The target is a glyoxalase from Deinococcus.

Target sequence: MTLLSGFDHMTIQAPHGYQSQARAFFGTFLELPELAHPPVVTERGGLWFGLLDGRQLHIAVCEPFAPLDIGHPALRCTDLDAVLARAAEYGVVAMPDTLLSPLRRAFLSDPWGNRLEIIERP

Starting minibinder sequence: MSAEDAQRRLILRSIDAALERLRADPSVSPELIARVEEIRQRLAAGGDMREAFDEAHKLLFSYFFQ

In silico complex, binder last:
């Protein structure tokens, strides 16, 4: 028996009024399904997105807002080239690097400057 | 080619894809295109990759994800 069994979700912060930009970026561009959430989450300005493995990305309002200097979520993909091609299609700049070679990854920024790491795990 | 040079080229490619999108859209102001081109030139000349990435993202996001 293990006391903890895995990640459930990660919360990132956004400024007040973020919801339309979040839906465009996470919903449309990254194709994450928007999840139903309790009214209390809606009242606090939260928004939830699903990941294929059942884990979730949550967004919460933070006022005043500033992105973290270092802290960030890392999201898995099976085909980084496909992510980069979609970023190009949407005009999203990516910052690939080889620091973790042979693992492939790239950084994106979300609408408000939060760092997002996309790491390839085929 | 060095790892830094390879990364720089990939970021430049990403910015160039965005510029292609901007140039194809007649509603885009020439000022926006010029600002992104300035970032691209500084990056190509050896400028700081993180700084260029952040600046380009900020400009392009306001256009593409309104």

All structures and effects described here come from computation, and none has been measured by experiment.

What happens with arginine in place of Ile11, which rests against the target's Met95 from the binder's first helix?

Result: The substitution is computed to be unfavorable, and the mutant cannot be placed reliably on the target. A long, charged side chain is probably a poor partner for the nonpolar methionine.

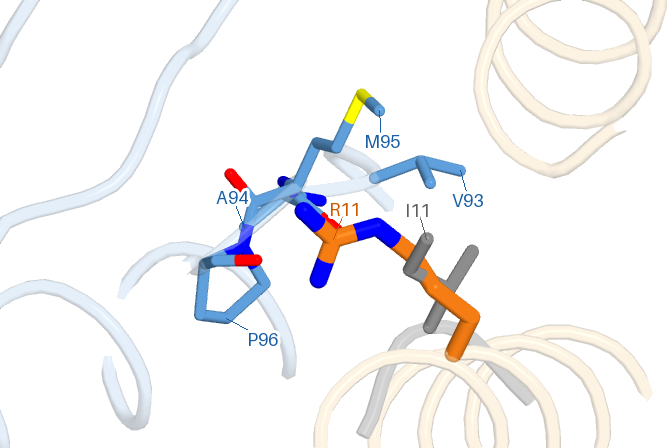
Arginine in place of Ile11, overlaid on the earlier design's pose, with the old side chain gray, the new one orange and target residues Val93 to Pro96 blue. In every panel, a dashed line is a polar contact in that particular model; the text counts only contacts that most of the models share.

Can leucine serve in place of Phe53, whose ring reaches from the binder's third helix to the target's Val93, Ala94, Met95, Leu108 and Ser109?

Result: This mutant is computed to be unfavorable, with no dependable binding mode. Leucine is also hydrophobic, but it may be too small to cover the surface that the flat ring spans.

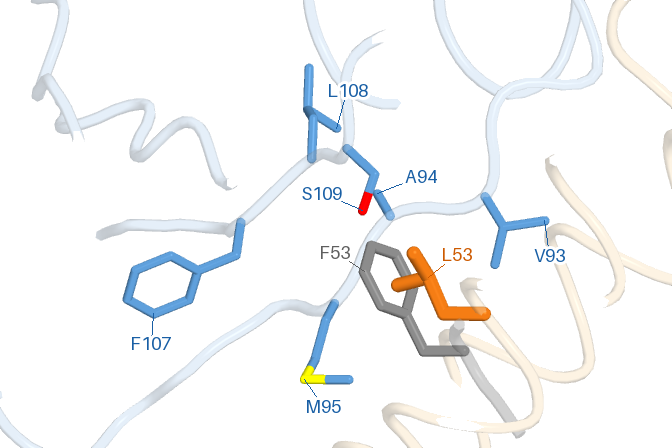
Leucine in place of Phe53, with target residues including Val93, Met95 and Leu108.

What follows from combining glutamate in place of Ala18, serine in place of Ala56 and tyrosine in place of Phe64? Ala18 meets the target's Gly91, Ala56 grazes its Val93, and Phe64 lies against its Tyr90 and Gly91.

Result: The combination is computed to be unfavorable, and its position on the target is uncertain. Each substitution adds a polar group near a largely nonpolar surface, which may be costly, but none can be blamed individually.

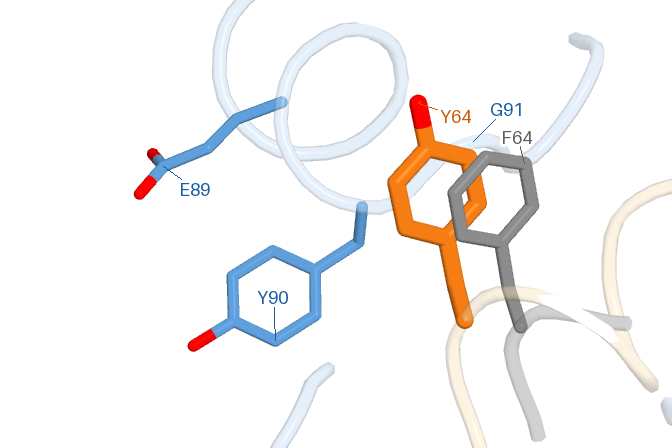
Tyrosine in place of Phe64, with the target's Glu89, Tyr90 and Gly91.

How does the binder fare with valine in place of Gln7? The glutamine touches the target's Pro96 and Asp97 and hydrogen-bonds to the backbone of Pro96.

Result: Valine is computed to be unfavorable, and no trustworthy arrangement emerges. Its side chain cannot form hydrogen bonds, so losing the link to the target's backbone is a likely cause.

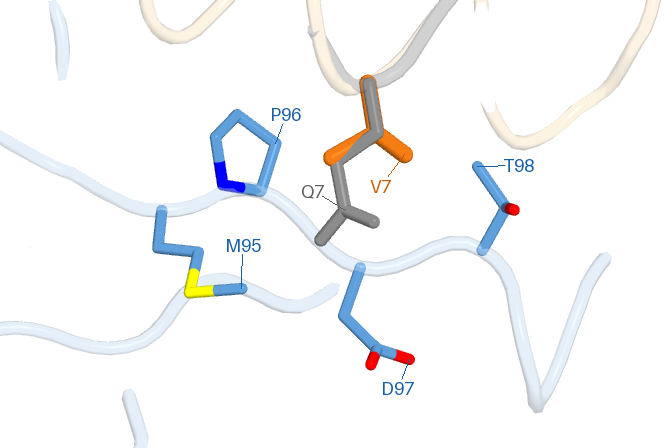
Valine in place of Gln7, with the target's Met95 to Thr98.

What about threonine in place of Ile11, the binder residue that leans on the target's Met95?

Result: The change is computed to be neutral, so the starting sequence remains the working design. Thr11 only brushes the target's Ala94, Met95 and Pro96, while the binder's Gln7 gains contact with Met95. Compact, uncharged and branched like isoleucine, threonine seems to fit where arginine does not.

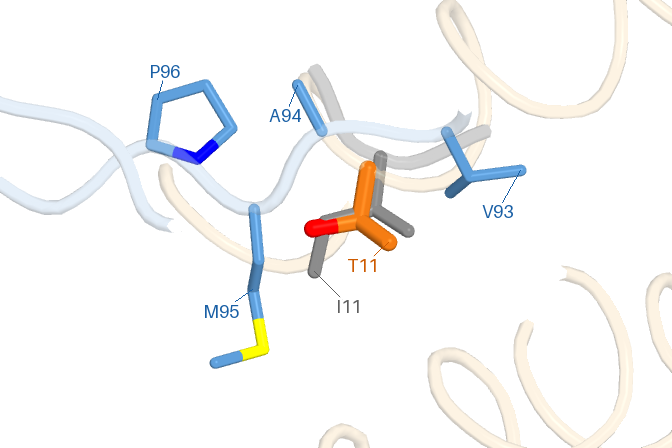
Threonine in place of Ile11, with the target's Val93 to Pro96.

Does it matter if the binder ends with asparagine in place of Gln66, which has no lasting contact with the target?

Result: This substitution is computed to be neutral and is not kept. Asn66 makes no persistent contact either, so shortening the amide side chain probably leaves the interface undisturbed.

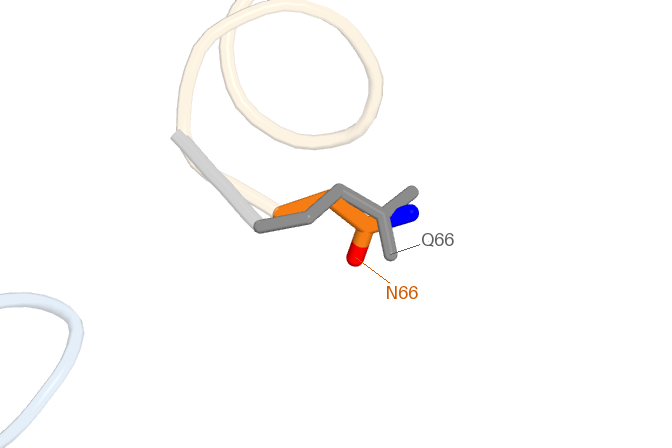
Asparagine in place of Gln66, with no target residue near enough to be drawn.

What is the effect of isoleucine in place of Ser14? This binder serine sits against the target's Val93 and hydrogen-bonds to the backbone of Ala94.

Result: Isoleucine is computed to be unfavorable, leaving the binder without a well-defined placement. It removes the hydroxyl and adds bulk where the helix runs close to the target's backbone, and either could account for the outcome.

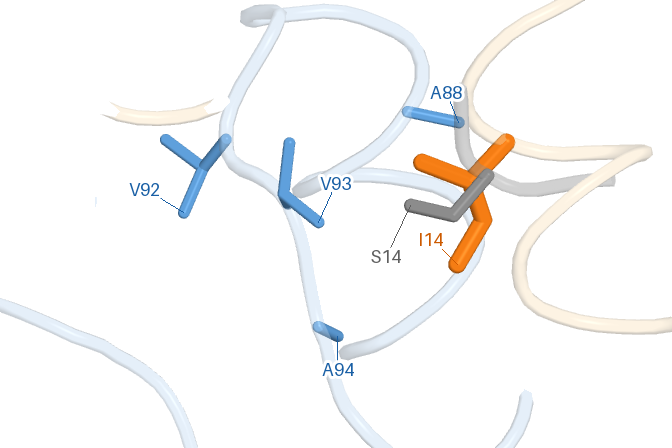
Isoleucine in place of Ser14, with the target's Ala88, Val92, Val93 and Ala94.

What happens with aspartate in place of Arg50, a positive residue on the binder's third helix that lies near the target's Arg115?

Result: The mutant is computed to be favorable and becomes the working design. Asp50 forms a salt bridge with Arg115 and touches the target's Met95. The binder's Asp54 now pairs with Arg115 too, and its Phe53 settles against that arginine. Turning repulsion into attraction probably lets the whole stretch of helix engage more closely.

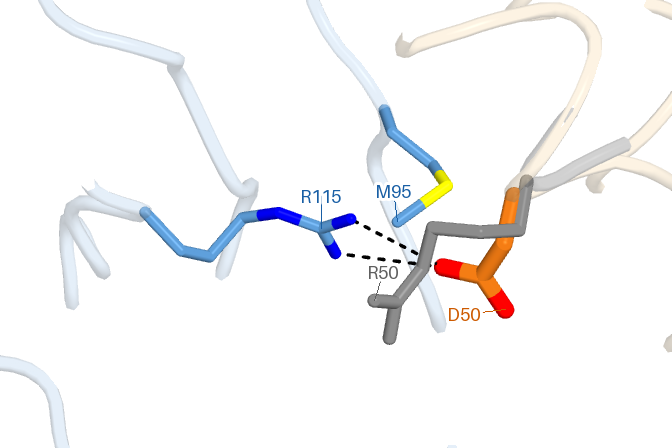
Aspartate in place of Arg50, with the target's Met95 and Arg115.

How does the working design respond to leucine in place of Gln7, valine in place of Ile11 and arginine in place of Phe53? Gln7 hydrogen-bonds to the target's Pro96 backbone, Ile11 meets its Met95, and Phe53 covers its Val93 to Met95, Leu108, Ser109 and Arg115.

Result: Together these are computed to be strongly unfavorable, and the complex cannot be modelled with confidence. The mutant gives up a hydrogen bond and an aromatic ring, and could bring positive charge back near Arg115. All are plausible penalties, though their shares cannot be separated.

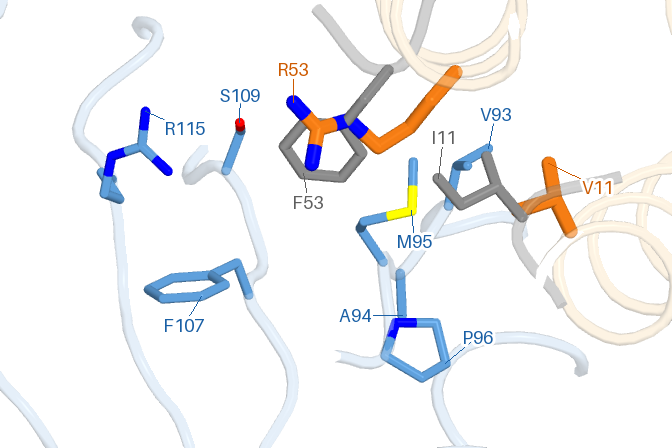
Arginine in place of Phe53 and valine in place of Ile11, with target residues including Val93, Met95 and Arg115.

What does valine do in place of Ala18, whose methyl group meets the target's Gly91?

Result: It is computed to be strongly favorable and joins Asp50 in the working design. Val18 reaches the target's Ala88 and Val93 as well as Gly91. The binder's Ala56 now sits firmly against Val93, while its Ala17 loses contact with Ala88. Glycine has no side chain, so valine probably fills space that alanine leaves empty, and does so without adding charge.

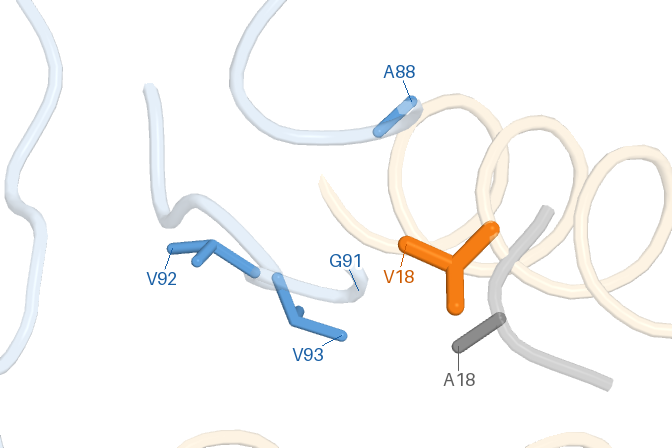
Valine in place of Ala18, with the target's Ala88 and Gly91 to Val93.

And isoleucine in place of Gln7, which at this stage touches the target's Asp97 and still hydrogen-bonds to the Pro96 backbone?

Result: Here the change is computed to be strongly unfavorable. Ile7 lies against the target's Asp97 and Leu99, but the hydrogen bond is gone. Together with the valine mutant, this suggests that nonpolar contact cannot replace the glutamine's amide.

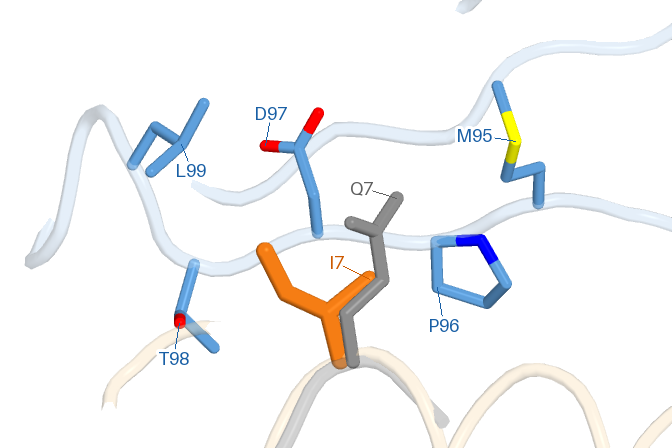
Isoleucine in place of Gln7, with the target's Met95 to Leu99.

How does lysine behave in place of Ile11, the binder's contact with the target's Met95?

Result: Lysine is computed to be strongly unfavorable, and the prediction settles on no reliable complex. With arginine also disfavored and threonine tolerated, the trouble appears to be length or positive charge more than polarity itself.

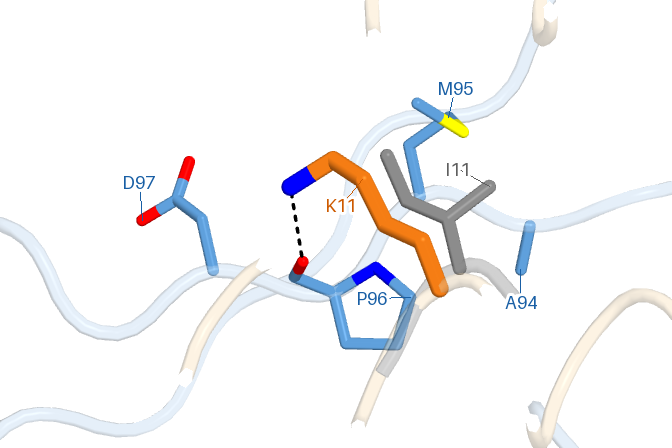
Lysine in place of Ile11, with the target's Ala94 to Asp97.

What comes of glutamate in place of Ala3, asparagine in place of His57 and arginine in place of Lys58? Ala3 and Lys58 have no lasting target contacts, whereas His57 touches the target's Ser109 and Pro111 and hydrogen-bonds to Ser109 and the Asp110 backbone.

Result: The set is computed to be favorable, and all three substitutions enter the working design. Asn57 hydrogen-bonds to the backbone of the target's Val93 and lies against Val93 and Ser109. Glu3 just grazes the target's Leu99, and Arg58 still makes no regular contact.

The neighbors shift as well. The binder's Phe53 gains the target's Phe107, its Phe61 trades the target's Gln21 for Phe25 and Ser109, and its Val18 leaves Val93. The smaller asparagine may allow this repacking, but no mutant tests it alone.

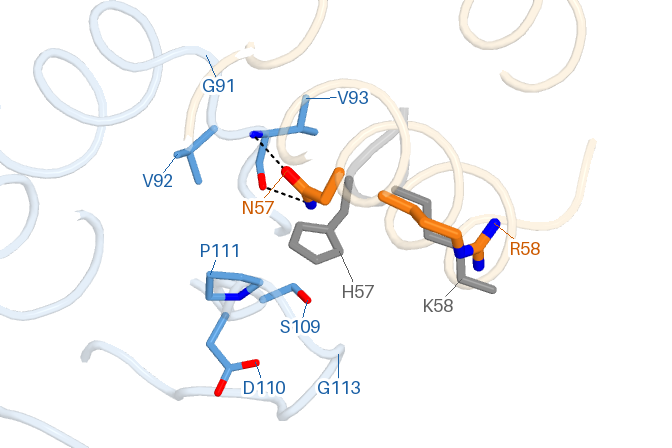
Asparagine in place of His57 and arginine in place of Lys58, with target residues including Val93, Ser109, Asp110 and Pro111.

What changes with tyrosine in place of Arg21, a binder residue that touches the target's Glu89 and hydrogen-bonds to its backbone?

Result: The exchange is computed to be neutral, and Arg21 stays. Tyr21 lacks the hydrogen bond but rests on the target's Ala88 and Glu89, so added surface contact may offset the loss.

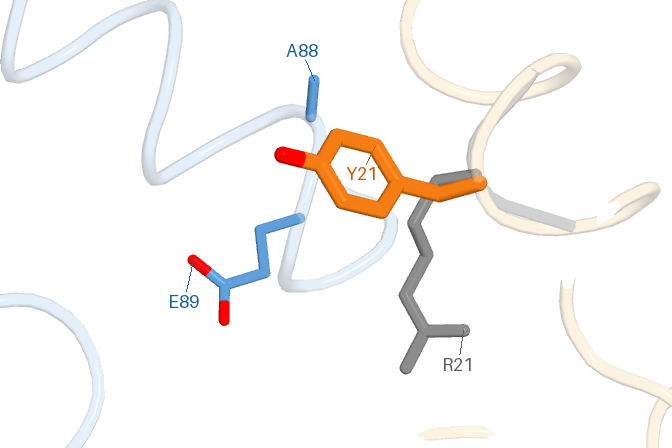
Tyrosine in place of Arg21, with the target's Ala88 and Glu89.

Is anything different with aspartate in place of Glu3, which only skims the target's Leu99?

Result: Aspartate is computed to be neutral and is not adopted. It lightly touches the target's Thr98 and Leu99. The charge is unchanged, and side-chain length probably matters little at this edge of the interface.

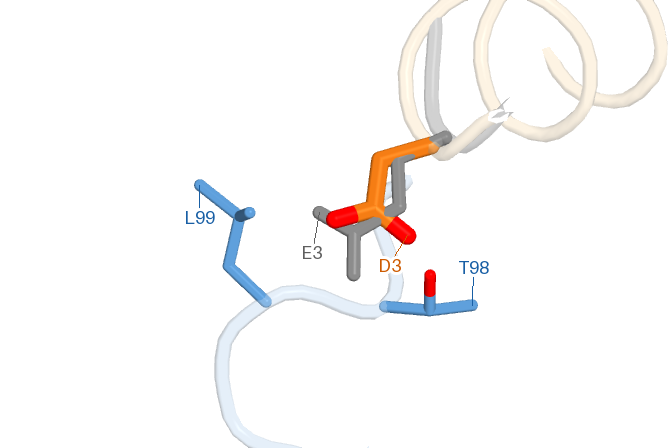
Aspartate in place of Glu3, with the target's Thr98 and Leu99.

What happens with glutamine in place of Asp54, which forms a salt bridge from the binder to the target's Arg115?

Result: This mutant is computed to be neutral, and Asp54 is retained. Gln54 makes only glancing contact with the target's Ser109, Gly113 and Arg115, and the binder's Phe53 loses touch with Arg115. The lost salt bridge may matter little because the binder's Asp50 is still there to balance the arginine.

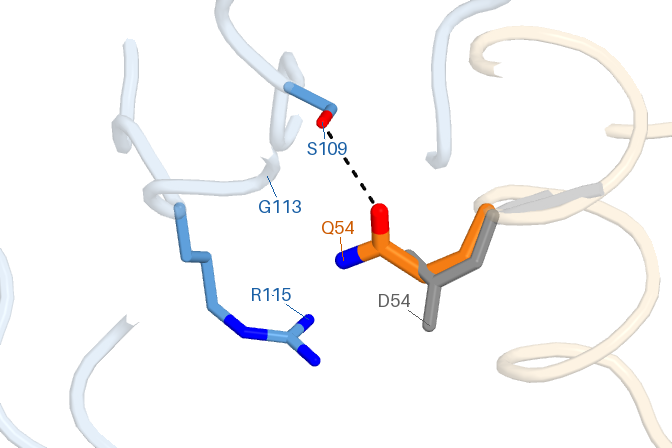
Glutamine in place of Asp54, with the target's Ser109, Gly113 and Arg115.

The best design overall carries Glu3, Val18, Asp50, Asn57 and Arg58. It is computed to be strongly favorable relative to the start, and its interface is predicted with confidence.

Final sequence: MSEEDAQRRLILRSIDAVLERLRADPSVSPELIARVEEIRQRLAAGGDMDEAFDEANRLLFSYFFQ

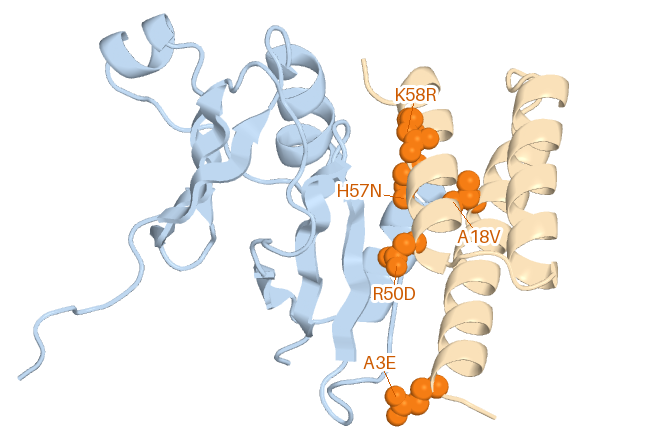
The whole final complex, with the target pale blue, the binder pale orange and the side chains that differ from the start as orange spheres.

So what does this target want from a binder? Along the first helix, the predictions favor polar side chains that reach the target's backbone: Gln7 to Pro96 and Ser14 to Ala94. They also favor a compact, uncharged residue at binder position 11, beside the target's Met95, and a modest hydrophobic one, valine, at 18, over its Ala88 and Gly91.

On the third helix, they favor an aromatic ring at 53 and an acid at 50, facing the target's Arg115. Asn57 is favored as part of a combination. The binder's Phe61 and Phe65 provide further modelled contact around the target's Phe25, although neither is varied. Binder positions 3, 21, 54 and 66 tolerate the alternatives tried.

The predictions argue against branched hydrophobic residues at binder positions 7 and 14, long positive side chains at 11, giving up the ring at 53, and positive charge beside the target's Arg115.